The target was the lipocalin-like protein from Anseongella ginsenosidimutans.

Target sequence: MLKFLMIAFMVTVFTSQGQAQEKNWTGTWQYSAPSADYPYQNGKIIFSGEEKELKVVLETNGRKIEARNIKAAKNQVSFDLTIEGELIKVSLQVKDKKLTGTASYSGGEIALSGKRPA

Starting nanobody, numbered sequentially along the chain: EVQLVESGGGLVQAGGSLRLSCAASGSISSILMEGWYRQAPGKQRVVVASINSDGSITYSNSVKGRFTISRDNAKNTVYLQMNSLKPEDTAVYYCWLADDDIDFYWGQGTQVTVSS

Co-folded model of the target and the binder:
């Protein structure tokens, strides 16, 4: 957590372990991936929990698919999904409350975008 | 509504170059992501190159070092410079755009054929 001292002027600030990490990806996103197979073209991606127990769930067409191998940073998150026996690697960037990235499978990559729910 | 029109496709010999253009028109809100897909005969449409709203660029491994994506914001036009073309690059190339409401738009496609 970054500490900002307003009371003691001229005090050298020792940055304790930097700023609190901004978690731009946390919460619920609506996503669109029009090149994905039905029914995975639209739905939600839900990020919950904390670093040691970060949970990512893809929710589409009444299905919930839990991700594995989750890696998160300030504005980036990646994870793996298993969909109908196939491994899908998802790599996402978050900026200005928008989500962009790709889902990679055996045939190549498809584009994915997302926004916060209304 | 947004309309996308591709141009620049054609027939070229292996080792040659082509430059594709994609002009966007209509009611264009903030662009979240845009780029190029291609679809080879009998295969699924897959990403070739993309530009995010922050300017970061991603290429598929099959085209890295040979293809360059760029954008001219004044013209609302995205380009794909394709160098060192291979027969495997033969496909219909589509430009695409995702707006900040995550609506996705496609062009009609332009054929690129690379002869050996």

All structures and outcomes here were predicted, and none was measured.

## Candidate 1: L32G and D101M

Against the starting design, the first baseline, the predicted binding outcome for L32G with D101M was a large loss. L32 in CDR1 had rested against target K98 and T100, and D101 in CDR3 had formed a salt bridge with target K115. Glycine removed a packing side chain and methionine a charge, but the candidate could not be placed reliably, and their effects could not be separated.

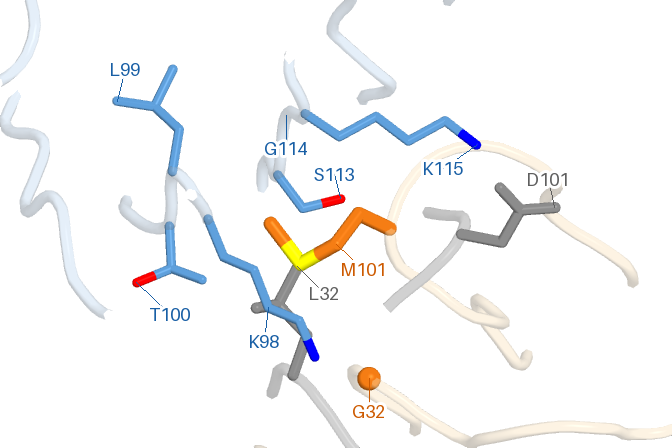
L32G and D101M near target K98, T100 and K115, with old side chains gray, new ones orange and target residues blue. Here and below, any dashes link polar atoms that lie close in one sampled model; only those that persist from model to model count as bonds in the text.

## Candidate 2: S56N and I102T

For the S56N and I102T variant, predicted affinity declined sharply. S56 in CDR2 had hydrogen-bonded to target Q93, while I102 in CDR3 had lain across two target strands, at Q30 to S32 and S113 to K115. A smaller, more polar threonine might cover that patch poorly, though no dependable complex emerged to confirm this.

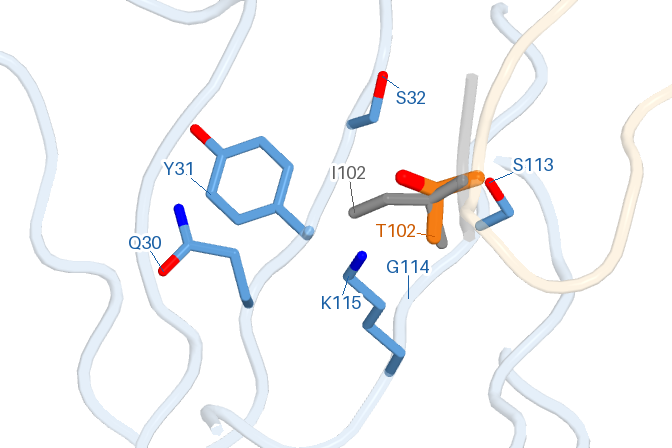
I102T beside target Q30 to S32 and S113 to K115.

## Candidate 3: L32Q and M33P

Judged against the baseline, the modelled hold of the L32Q and M33P variant was far looser. Both original CDR1 side chains had touched target T100, with the leucine also reaching target K98. The variant had no convincing placement. Glutamine may have weakened the nonpolar contact, or proline may have distorted the backbone.

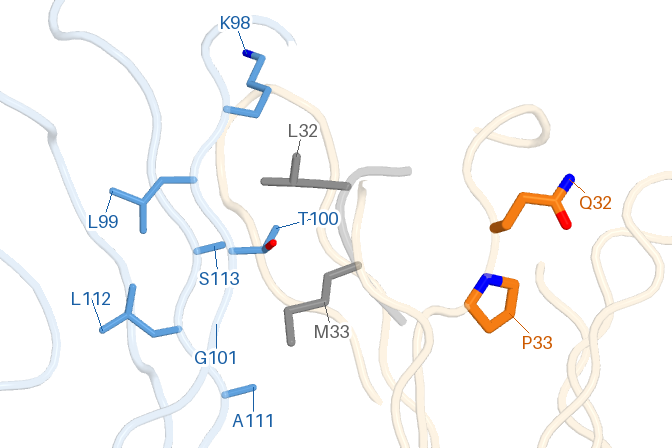
L32Q and M33P, laid onto the baseline pose, near target K98 and T100.

## Candidate 4: L32R and D100S

With L32R and D100S in the binder, expected binding went down steeply. Again the position on the target was uncertain. Arginine may have been repelled by target K98, which the leucine had packed against and the backbone of D100 in CDR3 had hydrogen-bonded. Every candidate replacing binder L32 had fared badly, but always with a second substitution.

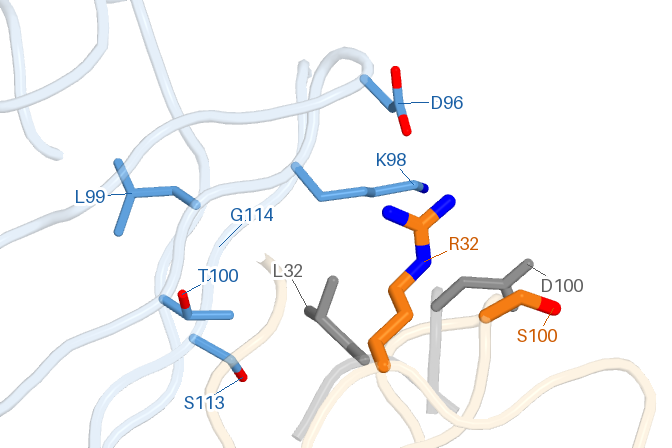
L32R and D100S, overlaid on the baseline pose, near target D96, K98 and T100.

## Candidate 5: F104W

F104W, computed against the baseline, came out positive for binding. In CDR3, the phenylalanine had contacted only target P34. Tryptophan kept that contact, extended over target A111, L112 and S113, and hydrogen-bonded to S113. A ring carrying a hydrogen-bond donor probably suited this partly polar patch. This candidate became the baseline.

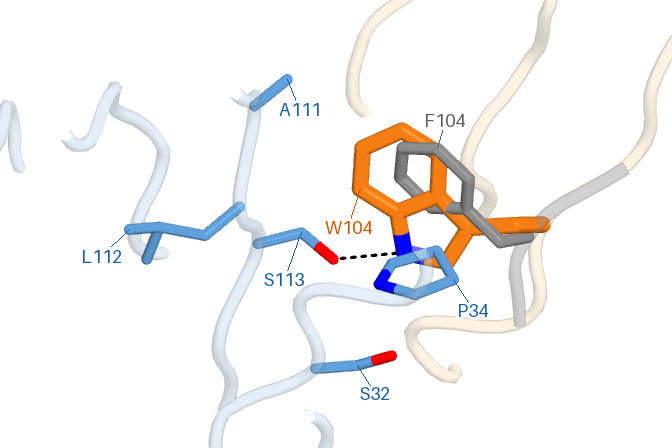
F104W among target S32, P34, A111, L112 and S113.

## Candidate 6: W96Q

The predicted binding outcome for W96Q, relative to the new baseline, was a loss. W96 in CDR3 had leaned on target A111, whereas glutamine found no lasting partner. Binder V47 also lost target A111, and binder N52 lost its bond to target Q93. New contacts from framework Q44 and V46 to target S35 and E109, respectively, apparently did not compensate. The small alanine seemed to need a bulky nonpolar cover, and the tryptophan stayed.

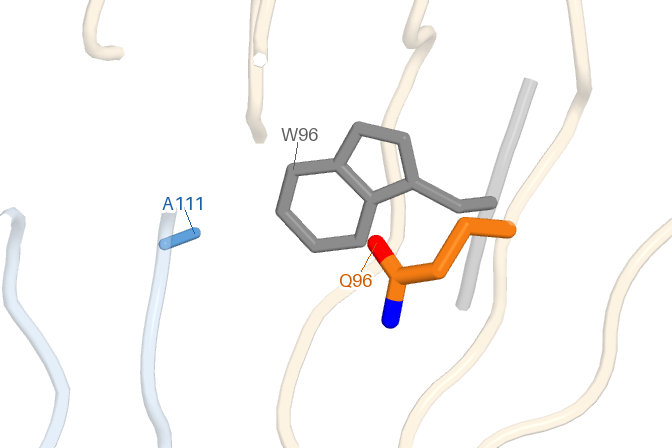
W96Q next to target A111.

## Candidate 7: S29F

For the S29F variant, computed affinity held steady. Neither side chain at this CDR1 position made a persistent target contact, which probably explained the indifference. A hydrogen bond appeared between binder W104 and target S32, but the substitution was not kept.

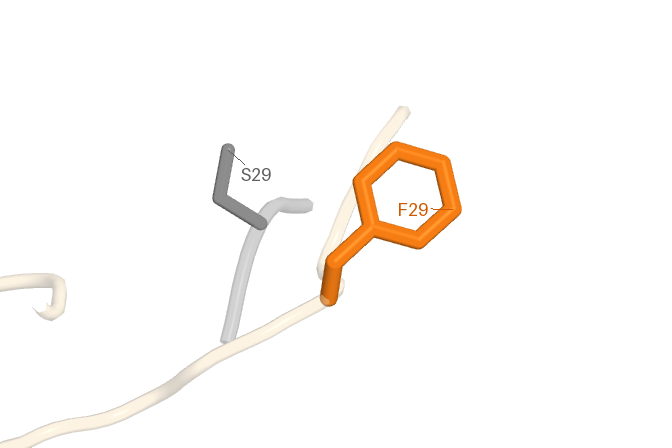
S29F, with no target residue close enough to be drawn.

## Candidate 8: N52F and A98N

Compared with the baseline, the N52F and A98N variant had a looser predicted hold. In CDR2, phenylalanine still touched target T100 but gave up the asparagine's hydrogen bonds to target Q93 and T100. In CDR3, N98 gained a bond to target S113.

Contacts shifted elsewhere too: binder M33 reached target L112 and S113, while binder D100, D101 and I102 lost target K98, K115 and Q30, respectively. Either the missing CDR2 bonds or a disturbed CDR3 could have been responsible, and both substitutions were dropped.

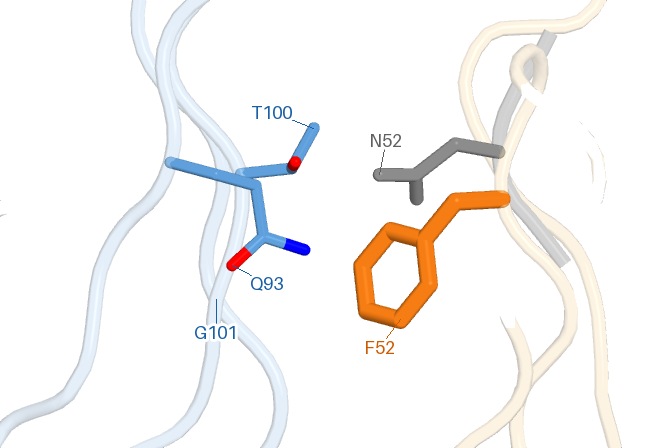
N52F near target Q93, T100 and G101.

## Candidate 9: S56P

When S56P was made, modelled binding stayed put. In this baseline the CDR2 serine only grazed target Q93, and proline did the same, so there was probably little to lose. The baseline was unchanged.

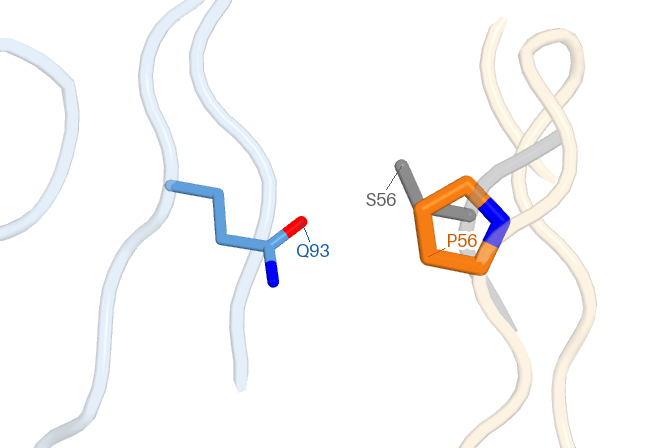
S56P beside target Q93.

## Candidate 10: S56N and T58Y

The computed outcome of S56N with T58Y was positive for binding. In CDR2, T58 had lacked a stable contact, whereas tyrosine lay against target T102 and E109. N56 merely brushed target Q93, as serine had. Binder N52 lost its bond to target Q93, and binder D100 its packing against target K98.

The added tyrosine contact was a possible cause, but neither substitution was tested alone. Both entered the baseline. The tolerance of S56N here suggested that I102T had been the problem in candidate 2.

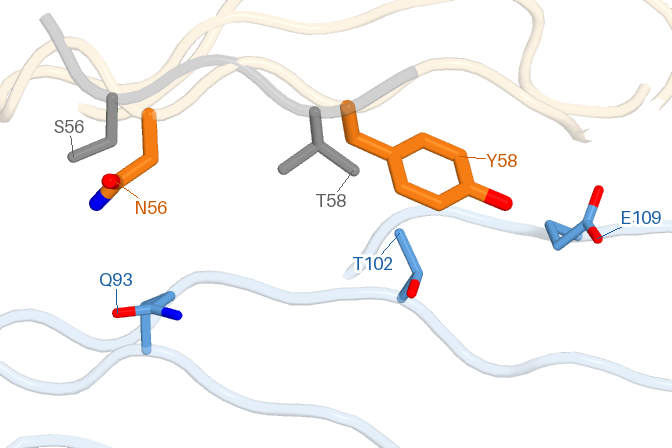
T58Y and S56N near target Q93, T102 and E109.

## Candidate 11: W104Y

For W104Y, the predicted binding outcome against the updated baseline was a wash. Tyrosine lost the tryptophan's packing against target A111 and L112, but still touched target P34 and hydrogen-bonded to target S32 and S113. Since tryptophan had beaten phenylalanine and tyrosine matched it, a polar group on the ring seemed more important than ring size. Tryptophan was retained.

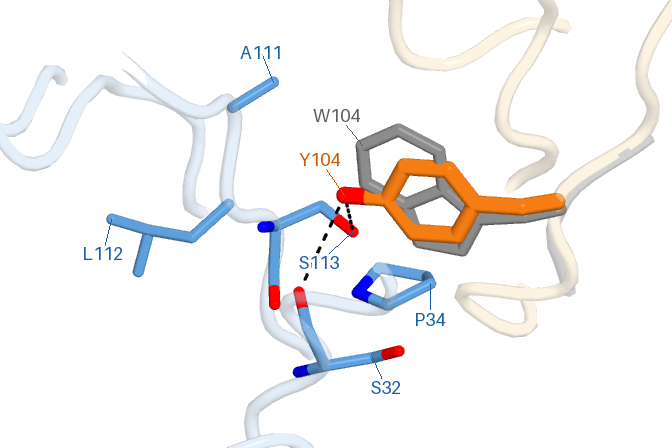
W104Y among target S32, P34, A111, L112 and S113.

## Candidate 12: Y58F and A98G

For the Y58F and A98G variant, expected affinity remained level. Phenylalanine preserved the packing against target T102 and E109, suggesting that the hydroxyl was dispensable, and glycine gave up only a faint contact with target S113. Binder S60 gained a bond to target E109, while binder V46 and W104 lost packing against target G108 and S113, respectively. Neither substitution was carried forward.

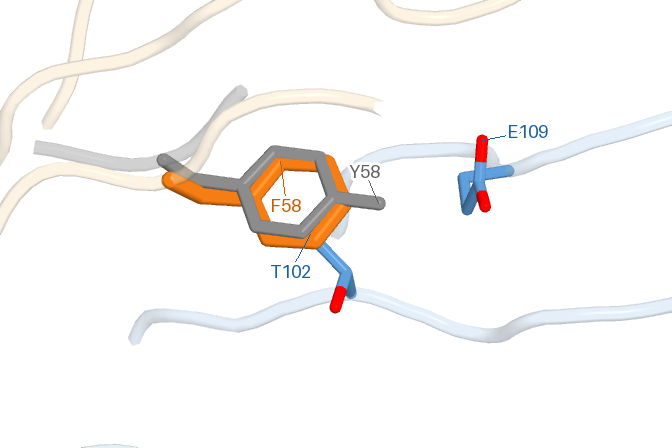
Y58F beside target T102 and E109.

## Candidate 13: D100S

Judged against the baseline, the D100S variant's modelled hold was neither firmer nor looser. Both side chains sat at the fringe of the interface, near target K115. Binder D101 lost its salt bridge to that lysine and framework Y37 its packing against target A111, while binder D54 paired with target K98, so the changes may have cancelled. D100S was not kept, but its neutrality pointed toward L32R as the liability in candidate 4, albeit on a different baseline.

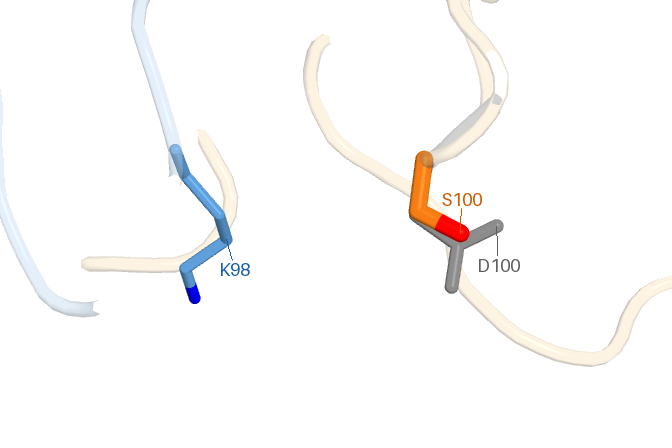
D100S near target K98.

## Candidate 14: D101E

With D101E in the binder, predicted binding did not move. Glutamate kept the negative charge and the salt bridge to target K115, and its extra length apparently added nothing. Aspartate stayed.

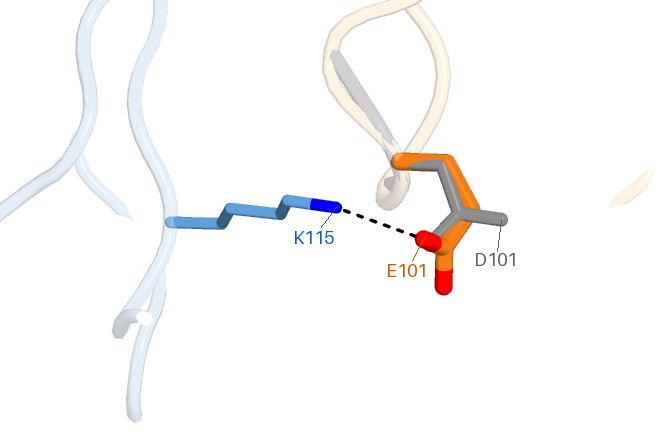
D101E beside target K115.

## Candidate 15: A98S

Computed against the baseline, A98S was positive for binding. The CDR3 alanine had scarcely reached target S113, whereas serine hydrogen-bonded to it. Framework Y37 also gained a bond to target S35. Asparagine had bonded to the same target S113 in candidate 8, where its greater bulk or the accompanying N52F may have hidden any benefit. Serine plausibly supplied the bond with little disturbance, and it joined the baseline.

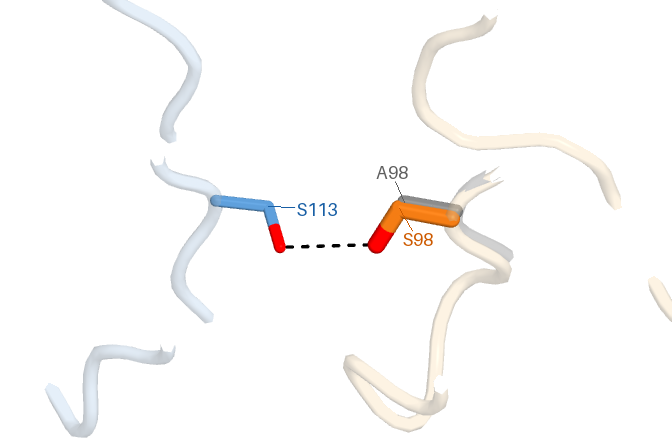
A98S next to target S113.

## Candidate 16: Y58D

The predicted binding outcome for Y58D, set against that baseline, was a wash. Tyrosine had packed against target T102 and E109 and hydrogen-bonded to the latter. Aspartate lost these contacts and put a negative charge near that glutamate. The contacts did not explain the lack of a penalty, which cast doubt on ring packing as the source of candidate 10's gain. Tyrosine was kept.

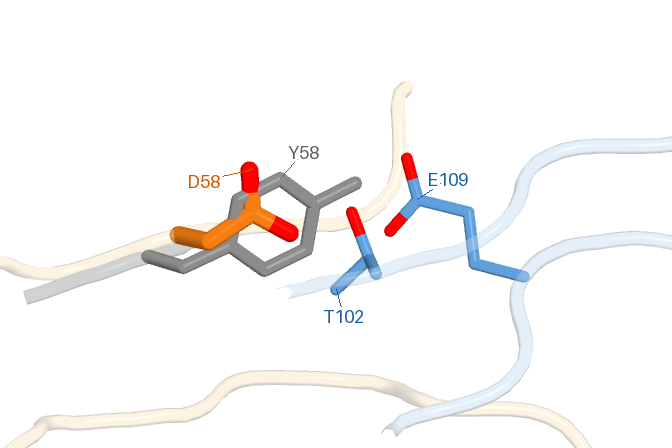
Y58D near target T102 and E109.

## The resulting design

Candidate 15 was the best overall. It carried S56N, T58Y, A98S and F104W, had a confidently modelled interface, and was predicted to bind far better than the starting design.

Final sequence: EVQLVESGGGLVQAGGSLRLSCAASGSISSILMEGWYRQAPGKQRVVVASINSDGNIYYSNSVKGRFTISRDNAKNTVYLQMNSLKPEDTAVYYCWLSDDDIDWYWGQGTQVTVSS

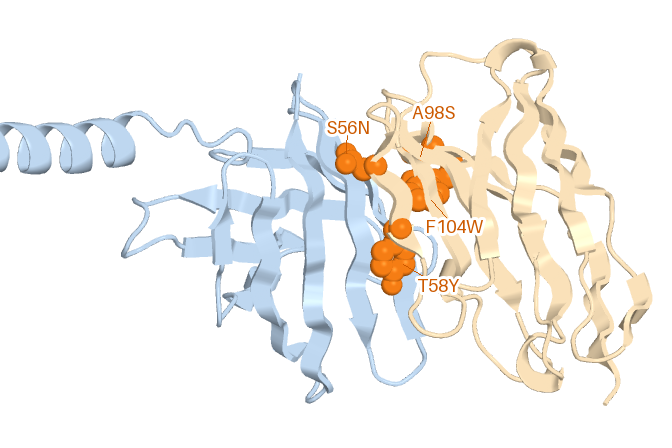
The whole final complex, with the target pale blue, the binder pale orange and the side chains changed by S56N, T58Y, A98S and F104W as orange spheres.

## What the predictions favored

The predictions favored nonpolar cover over the target's strands, with hydrogen bonds to target S113. The clearest evidence came from single substitutions in the binder's CDR3, which favored a hydrogen-bonding aromatic at 104, a small hydroxyl side chain at 98, and a bulky tryptophan at 96 over target A111. Paired substitutions gave less certain support for keeping binder L32, M33 and I102 hydrophobic, and binder N52 able to bond to target T100. Framework Y37, Q44, V46 and V47 also carried contacts, including a backbone bond from V47 to target E109, but were never varied.

Binder positions 29, 56, 58 and 100 tolerated varied side chains, and 101 accepted either acid, although N56 and Y58 had helped as a pair. The changes to avoid in the binder were glutamine at 96 and, as far as the pairs could show, glycine or a polar or charged residue at 32, proline at 33, phenylalanine at 52 and threonine at 102.